# Editing an antibody Fv against a DsrE family protein

The target is a DsrE family protein: MEHRIVIQVEHYGSGLTARLADMQADLGAANIEVVLHGEAVRALIGDVQLPLVNSIIACQRALRSQQIDPEQLPAGVQVVPSGLAQIVRRQTEGWAYLKL

The starting Fv, numbered sequentially along each chain: VH: EVQLQESGPSLVKPSQTLSLTCSVTGDSIDNYQWSWIRKFPGNKLEYMGYIISDDWRYYHPSLKSRISITRDTSKNQYYLQLNSVTTEDTATYYCASNNLEVWGAGTTVTVSS VL: DIVLTQSPATLSVTPGDSVSLSCRASQSVNNNLHWYQQKSHESPRLLIKYASIRVSGIPSRFSGSGSGTDFTLSINSVETEDFGMYFCQQFYGKYVTFGGGTKLEIK

Structure prediction before any mutation:
């Protein structure tokens, strides 16, 4: 059975990639969508490597609050108007929810 | 599920503006990021830019002076305008969604006198 | 700009052969690389995300490997429906770039 997981990240810690890898190893087949919200979106404008997951989504409202322009983002990062709305949509679709 | 379809002229004269429409069905364009990509003769792909709202757009730097991406939520459509075209803008133009997972069928535009 | 160089430009094979397609980046893109297939008269189709994650519905004969600068798309036992163009695409830098493509054709 493939797990479908939406993960809310408000603070992008240096250990996030390792925690995700451990979770993936424990669960087996998983479809993981990471939603960056709050201060976590600042990880996108540094030298931070994107985690190895199926989808990385940034909240537009968080990007604006952090004064991050589109030109500063990796072009392949998906942006949605509201990260919270995205998390609600996934839960309505039956995805498991985690906050890391 | 989500489907995209490009439309617009197949022939445009040099120095004019190329205008294309992407019609979206299966979801609201308010919810996601929407992109334009083109493929030149010889199979070279170029990412042109995206829109997610009227005040949040990204344009490839090489096109920034000539490109505009806009949308009309009441029609569930988004648009490409490329000003001052030359024969080097001859390509197949694609619209695409959600990290380029769903693409339209593409529309071929020739820029010629 | 990050340049992606695909090789070979054309690969001629018989159905049933196993093949590998190369994509080399001009600087590290970590694992931020996707693979696409484009058959004649079709739009591009996403095959592999993040260098190695097969998209749901893509046949298991497709696999991706590599990280950093050297990436490989492998097709185990090519089928007649697999002929067409294959593109790599990176999204590590400020803009998306694509490789020049490899044409997979029947020998």
């Amino acid at each position: 059975m493939e797990h479908r997981i939406v993960i809310q990240v408000e603070h992008y810690g240096s250990g996030l990639t390792a925690r995700l890898a451990d979770m993936q190893a424990d669960l087996g087949a998983a479809n993981i969508e990471v939603v960056l919200h709050g201060e976590a979106v600042r990880a996108l404008i540094g030298d931070v490597q994107l985690p190895l997951v199926n989808s990385i989504i940034a909240c537009q409202r968080a990007l604006r609050s952090q004064q991050i322009d589109p030109e500063q983002l990796p072009a392949g990062v998906q942006v949605v108007p509201s990260g919270l709305a995205q998390i609600v949509r996934r839960q309505t679709e039956g995805w498991a929810y985690l906050k890391l | 599920e989500v489907q995209l379809q490009e439309s617009g002229p197949s022939l445009v004269k040099p120095s004019q503006t190329l205008s294309l429409t992407c019609s979206v069905t299966g979801d609201s364009i308010d919810n996601y990021q929407w992109s334009w990509i083109r493929k030149f003769p010889g199979n070279k792909l170029e990412y042109m830019g995206y829109i997610i709202s009227d005040d949040w757009r990204y344009y490839h730097p090489s096109l920034k002076s000539r490109i505009s991406i806009t949308r009309d939520t009441s029609k569930n459509q988004y648009y490409l305008q490329l000003n001052s075209v030359t024969t080097e803008d001859t390509a197949t133009y694609y619209c695409a969604s959600n990290n380029l997972e769903v693409w339209g069928a593409g529309t071929t535009v020739t820029v010629s006198s | 700009d990050i340049v992606l160089t695909q090789s070979p430009a054309t690969l001629s094979v018989t159905p049933g052969d196993s093949v590998s397609l190369s994509c080399r980046a001009s600087q590290s893109v970590n694992n931020n690389l996707h693979w696409y297939q484009q058959k004649s008269h079709e739009s591009p189709r996403l095959l592999i995300k993040y260098a190695s994650i097969r998209v749901s519905g893509i046949p298991s004969r497709f696999s991706g490997s590599g990280s950093g600068t050297d990436f490989t798309l492998s097709i185990n036992s090519v089928e007649t429906e697999d002929f067409g163009m294959y593109f790599c695409q990176q999204f590590y830098g400020k803009y998306v770039t694509f490789g020049g493509g490899t044409k997979l054709e029947i020998k």

All structures and binding effects here are model predictions, and experiments might show otherwise.

## Light F91L

Light Phe91, in CDR-L3, rests against target Gly76. What happens with a smaller, nonaromatic leucine?

Prediction: Binding stays about the same, and the starting design remains the incumbent. Leucine also reaches Gly76, so the ring appears dispensable.

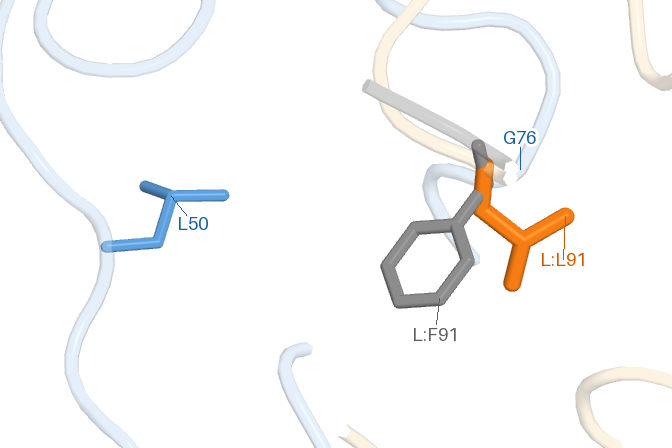
Light F91L, with the old side chain gray, the new one orange, and target Leu50 and Gly76 blue. Throughout, dashed lines are the polar contacts of just the one model drawn; the text counts only contacts that most of the models share.

## Light N30Q

Light Asn30, in CDR-L1, has no consistent partner on the target. Does a longer amide matter?

Prediction: Expected binding hardly moves. Glutamine reaches target Gln49, while heavy Asn99 stops packing against target Gln78, possibly an even trade.

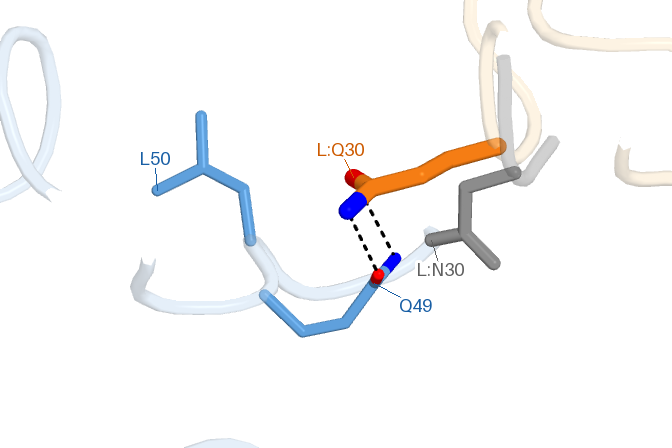
Light N30Q beside target Gln49 and Leu50.

## Light V96T

Light Val96 lies against target Ala75. How does threonine, similar in shape but polar, compare?

Prediction: The candidate binds much like the incumbent in the model. Threonine keeps the contact, probably through its shape, and light Phe91 now meets Ala75 too.

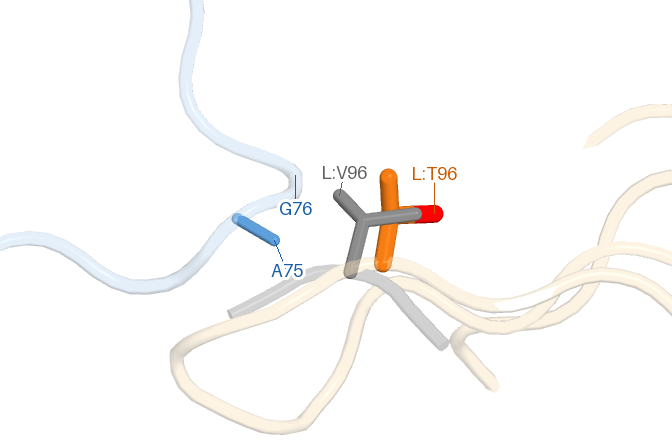
Light V96T with target Ala75 and Gly76.

## Heavy N98Q and light F91N

Heavy Asn98, in CDR-H3, hydrogen-bonds to target Gln78, and light Phe91 contacts target Gly76. What follows from lengthening the first and making the second a small amide?

Prediction: Modelled binding is essentially unchanged. Heavy Gln98 keeps the bond and adds packing, while light Asn91 contacts target Ala75 and Gly76, bonding backbone to backbone with the latter. Losses may offset this: light Lys49, Ile53 and Val96 give up contacts with target Asn54, Leu52 and Ala75, respectively.

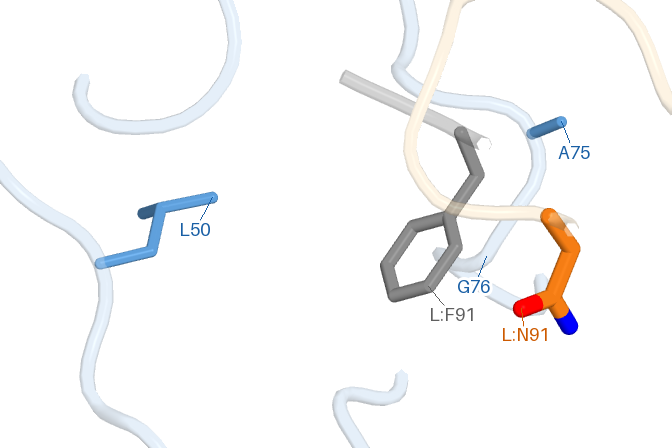
Light F91N among target Leu50, Ala75 and Gly76.

## Light K49H/F91Q

Light Lys49, a framework residue, hydrogen-bonds to the backbone of target Asn54, and light Phe91 meets target Gly76. What do histidine and glutamine do here?

Prediction: The pair is predicted to weaken binding. The model cannot place this candidate reliably, so contacts offer no explanation.

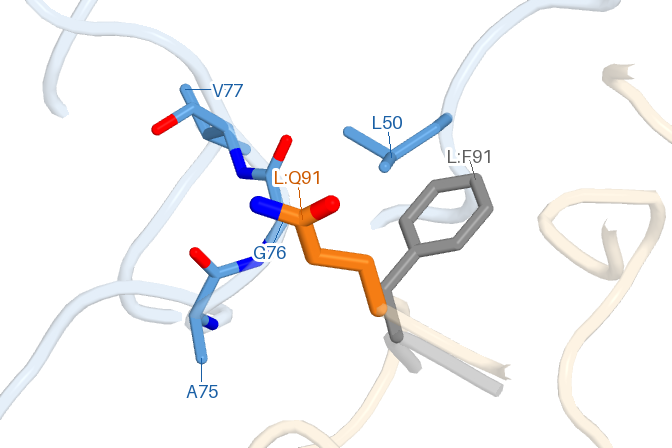
Light F91Q laid onto the incumbent's pose, near target Leu50, Ala75, Gly76 and Val77.

## Light N30D/F91Y/Y92N

Light Asn30 lacks a steady contact, light Phe91 touches target Gly76, and light Tyr92 grazes target Asp47 and Pro74. What if they gain a charge, gain a hydroxyl and lose a ring, respectively?

Prediction: These edits are predicted to impair binding severely, and no dependable pose emerges. An added acid might be unfavorable near target Asp47, but no edit is isolated.

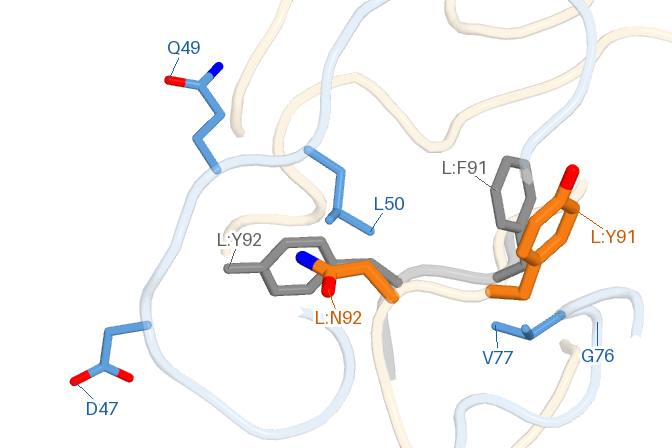
Light F91Y/Y92N with target Asp47, Gln49, Leu50, Gly76 and Val77.

## Light F91N/Y95R

Light Phe91 sits against target Gly76, while light Tyr95 brushes target Ala75. How does CDR-L3 fare with asparagine and arginine replacing these rings?

Prediction: This candidate is predicted to improve binding and becomes the incumbent. Light Asn91 again contacts Ala75 and Gly76 and forms the backbone bond, while light Arg95 only skims Ala75. Heavy Tyr58, heavy Asn98 and light Lys94 gain packing against target Glu71, Gln78 and Gln72, respectively, though heavy Asn99 and light Lys49 and Ile53 lose contacts. F91N was neutral alongside heavy N98Q, so the gain may depend on Y95R or the pairing.

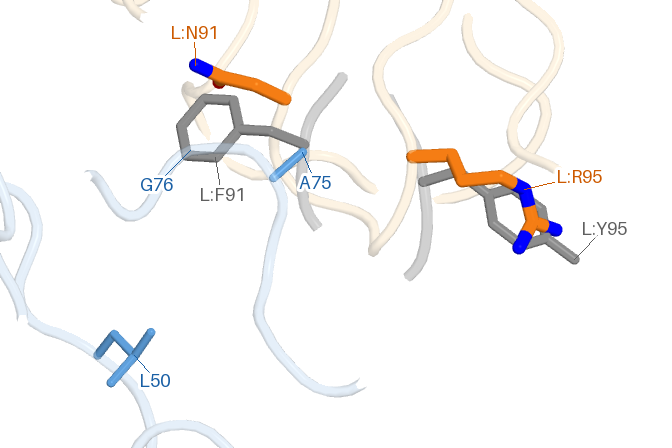
Light F91N/Y95R near target Leu50, Ala75 and Gly76.

## Heavy N98Y and light N91L/R95N

Heavy Asn98 hydrogen-bonds to target Gln78, light Asn91 lies along target Ala75 and Gly76, and light Arg95 skims Ala75. What comes of tyrosine, leucine and asparagine in their places?

Prediction: Together they are predicted to weaken binding. Heavy Tyr98 touches Gln78 without the hydrogen bond, while the light contacts persist. The missing bond or the lost arginine charge could be responsible.

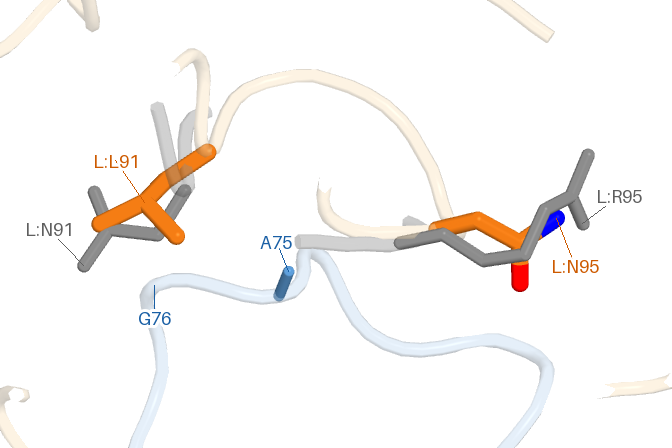
Light N91L/R95N beside target Ala75 and Gly76.

## Light N91D

Light Asn91 contacts target Ala75 and bonds to the backbone of target Gly76. Does a negative charge of similar size make a difference?

Prediction: Computed binding holds level, and asparagine stays. Aspartate preserves these contacts, as suits a bond made by the main chain, although heavy Gln33 loses packing against target Gln78.

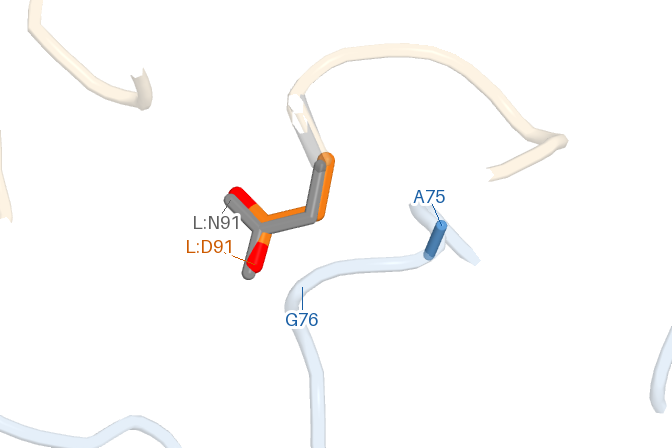
Light N91D with target Ala75 and Gly76.

## Heavy Y50I

Heavy Tyr50, in CDR-H2, only just reaches target Pro70. What does a branched isoleucine change?

Prediction: The edit is predicted to impair binding. Isoleucine makes no lasting contact, heavy Trp56 leaves target Asp69, and heavy Asn98 loses its bond to target Gln78. The tyrosine may therefore brace neighboring interface residues.

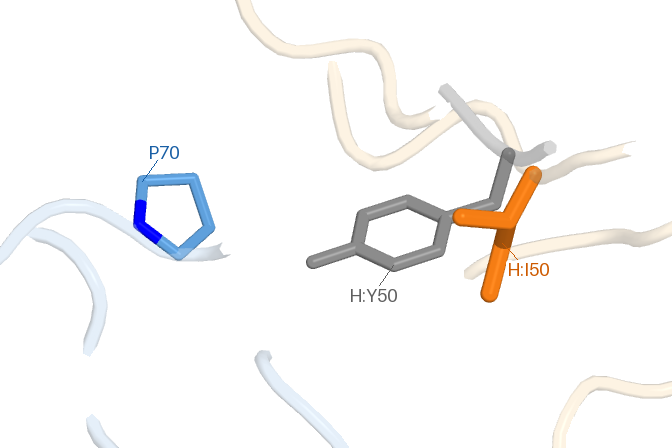
Heavy Y50I near target Pro70.

## Heavy Y32F and light G93P/R95K

Heavy Tyr32 grazes target Gln86 and Arg89. Light Gly93 bonds backbone to backbone with target Ala75, which light Arg95 brushes. How do phenylalanine, proline and lysine compare?

Prediction: The combination is predicted to weaken binding greatly, leaving the pose uncertain. Proline is a plausible cause, since it restricts the backbone and lacks an amide hydrogen, but the other edits may contribute.

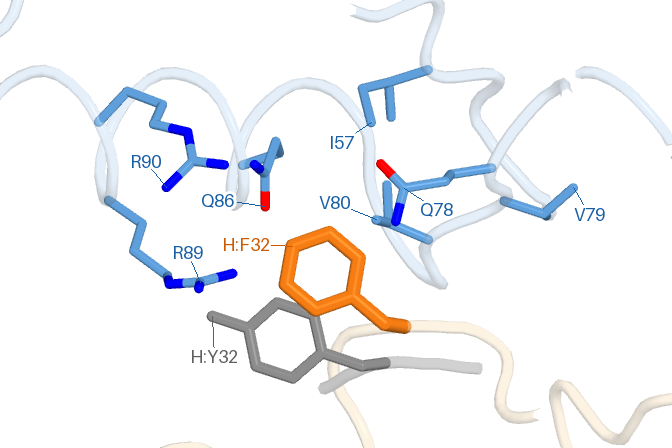
Heavy Y32F amid target residues including Gln78, Val80, Gln86 and Arg89.

## Heavy D30E/N31Y and light V96P

In CDR-H1, heavy Asp30 skims target Pro81 and heavy Asn31 leans on target Arg89; light Val96 now only grazes target Ala75. What do a longer acid, an aromatic ring and a proline bring?

Prediction: Little change in binding is expected, so the incumbent stands. Heavy Glu30 remains peripheral, heavy Tyr31 spreads onto target Val80 and Pro81, and light Pro96 packs against Ala75. Heavy Tyr32 engages target Gln78 through Val80, while heavy Trp56 loses target Asp69. Broader contact need not mean stronger predicted binding.

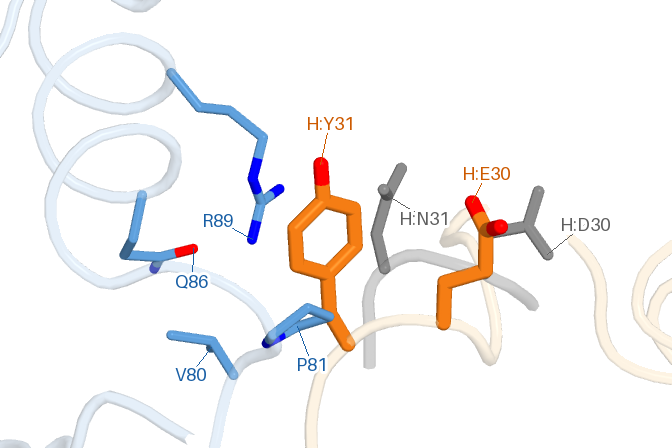
Heavy D30E/N31Y with target Val80, Pro81, Gln86 and Arg89.

## Light Y50L

Light Tyr50, in CDR-L2, packs against target Asn54 and hydrogen-bonds to its backbone. What happens with a purely hydrophobic leucine?

Prediction: Leucine is predicted to strengthen binding and is carried forward. It keeps the packing without the bond, while heavy Gln33 loses packing and heavy Asn98 a hydrogen bond, both with target Gln78. These contacts do not explain the gain.

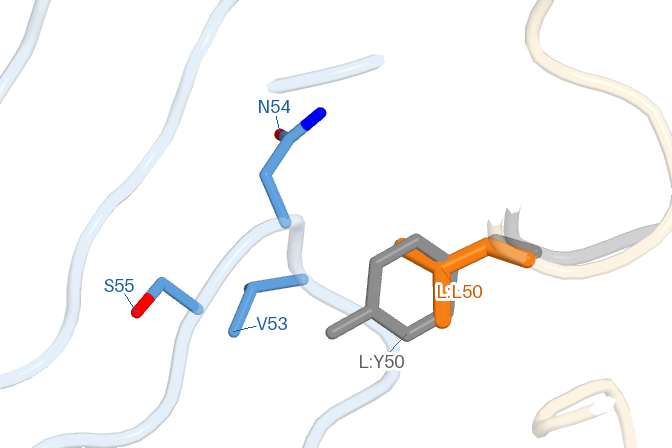
Light Y50L beside target Val53, Asn54 and Ser55.

## Heavy I52V/N98Q and light L50Y

Heavy Ile52 covers target Val79, Val80 and Pro81, heavy Asn98 now scarcely reaches target Gln78, and light Leu50 rests on target Asn54. What if the first shrinks, the second lengthens and the third reverts?

Prediction: The set is predicted to improve binding, giving a new incumbent. Heavy Val52 and light Tyr50 keep their predecessors' packing, and heavy Gln98 settles against Gln78. Heavy Gln33 gains a bond and packing there too, and heavy Asn31 adds a backbone bond with target Arg89. The heavy edits may seat the loops better along this strand, though neither is isolated.

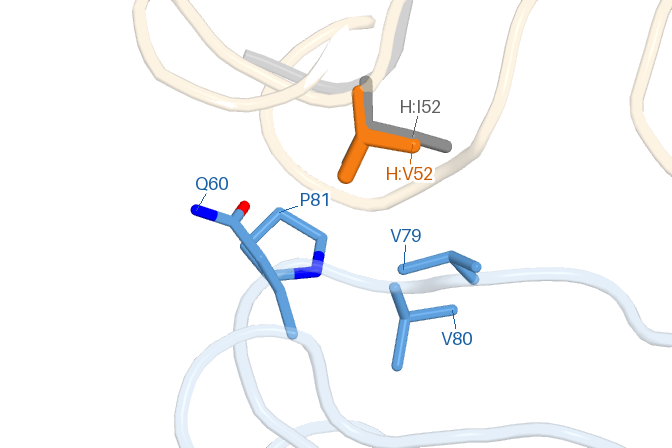
Heavy I52V with target Gln60, Val79, Val80 and Pro81.

## Light N91D/G93I

Light Asn91 and Gly93 make backbone bonds with target Gly76 and Ala75, respectively. How does the loop respond to an acid and an isoleucine?

Prediction: This candidate is predicted to impair binding. Light Asp91 keeps its contacts, but the Ala75 bond shifts from light position 93 to light Lys94. Packing against target Glu71 and Gln72 disappears, although heavy Tyr32 engages target Arg89. Since N91D alone was neutral earlier, replacing the flexible glycine is the likelier cause.

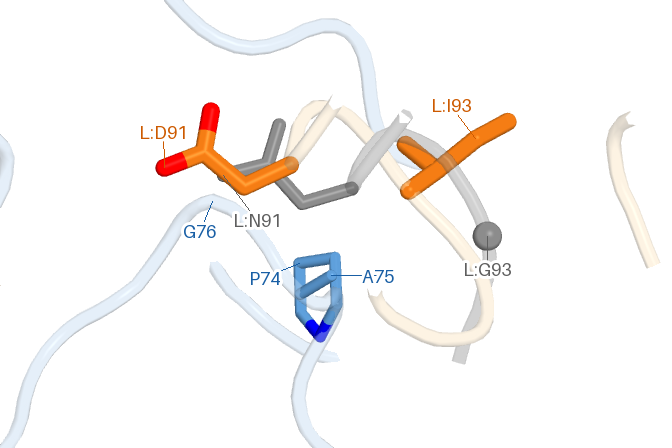
Light N91D/G93I near target Pro74, Ala75 and Gly76.

## Heavy N31R and light I53Q

Heavy Asn31 hydrogen-bonds to and packs against target Arg89, while light Ile53 brushes target Asn54. What do arginine and glutamine change?

Prediction: Modelled binding is about equal, and the incumbent stays. Heavy Arg31 retains the packing and backbone bond but trades the other bond for a like charge near Arg89. A new bond from light Gln53 to Asn54 may compensate.

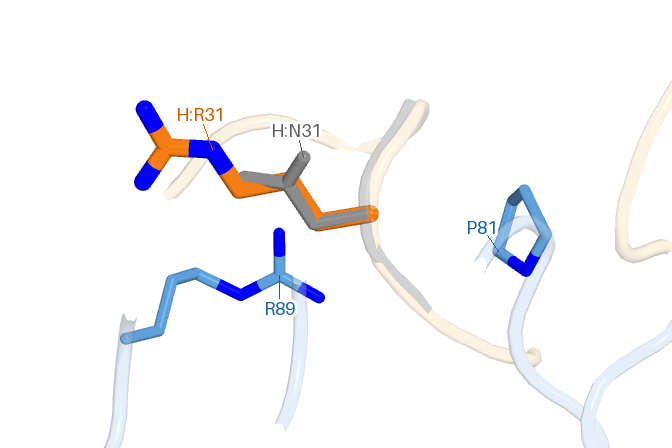
Heavy N31R beside target Pro81 and Arg89.

## Heavy I52V/N98Q with light F91N/Y95R

The best design carries these edits, which together are predicted to strengthen binding greatly over the start, with a confidently modelled interface.

Its sequence: VH: EVQLQESGPSLVKPSQTLSLTCSVTGDSIDNYQWSWIRKFPGNKLEYMGYIVSDDWRYYHPSLKSRISITRDTSKNQYYLQLNSVTTEDTATYYCASQNLEVWGAGTTVTVSS VL: DIVLTQSPATLSVTPGDSVSLSCRASQSVNNNLHWYQQKSHESPRLLIKYASIRVSGIPSRFSGSGSGTDFTLSINSVETEDFGMYFCQQNYGKRVTFGGGTKLEIK

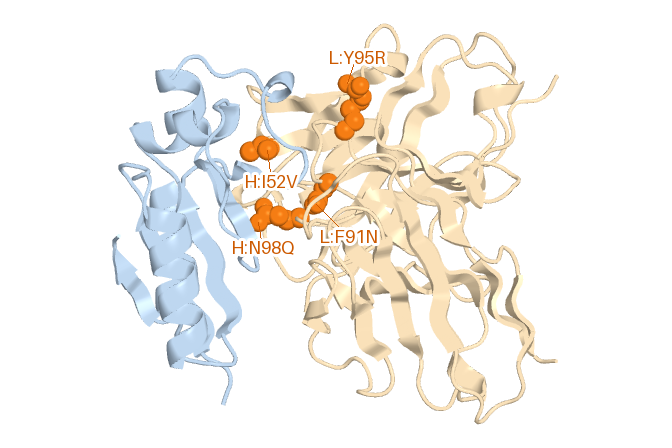
The whole final complex, with the target pale blue, the binder pale orange and side chains that differ from the start as orange spheres.

The predictions favor a heavy chain that follows the target strand from Gln78 to Val80. Amides at heavy 33, 98 and 99 meet Gln78, and a compact hydrophobe at heavy 52 covers target Val79 through Pro81. Aromatic heavy Trp56 and Tyr58 pack around target Pro70, heavy Lys64 pairs with target Glu71, and heavy Asn31 bonds to target Arg89, though that position appears tolerant.

On the light chain, they favor backbone pairing with target Ala75 and Gly76, using asparagine or aspartate at 91 and glycine at 93, alongside arginine at 95. Either leucine or tyrosine at light 50 can cover target Asn54. They argue against swapping heavy Tyr50 for isoleucine and, less certainly because those edits came in groups, against tyrosine at heavy 98 or a bulky or rigid residue at light 93.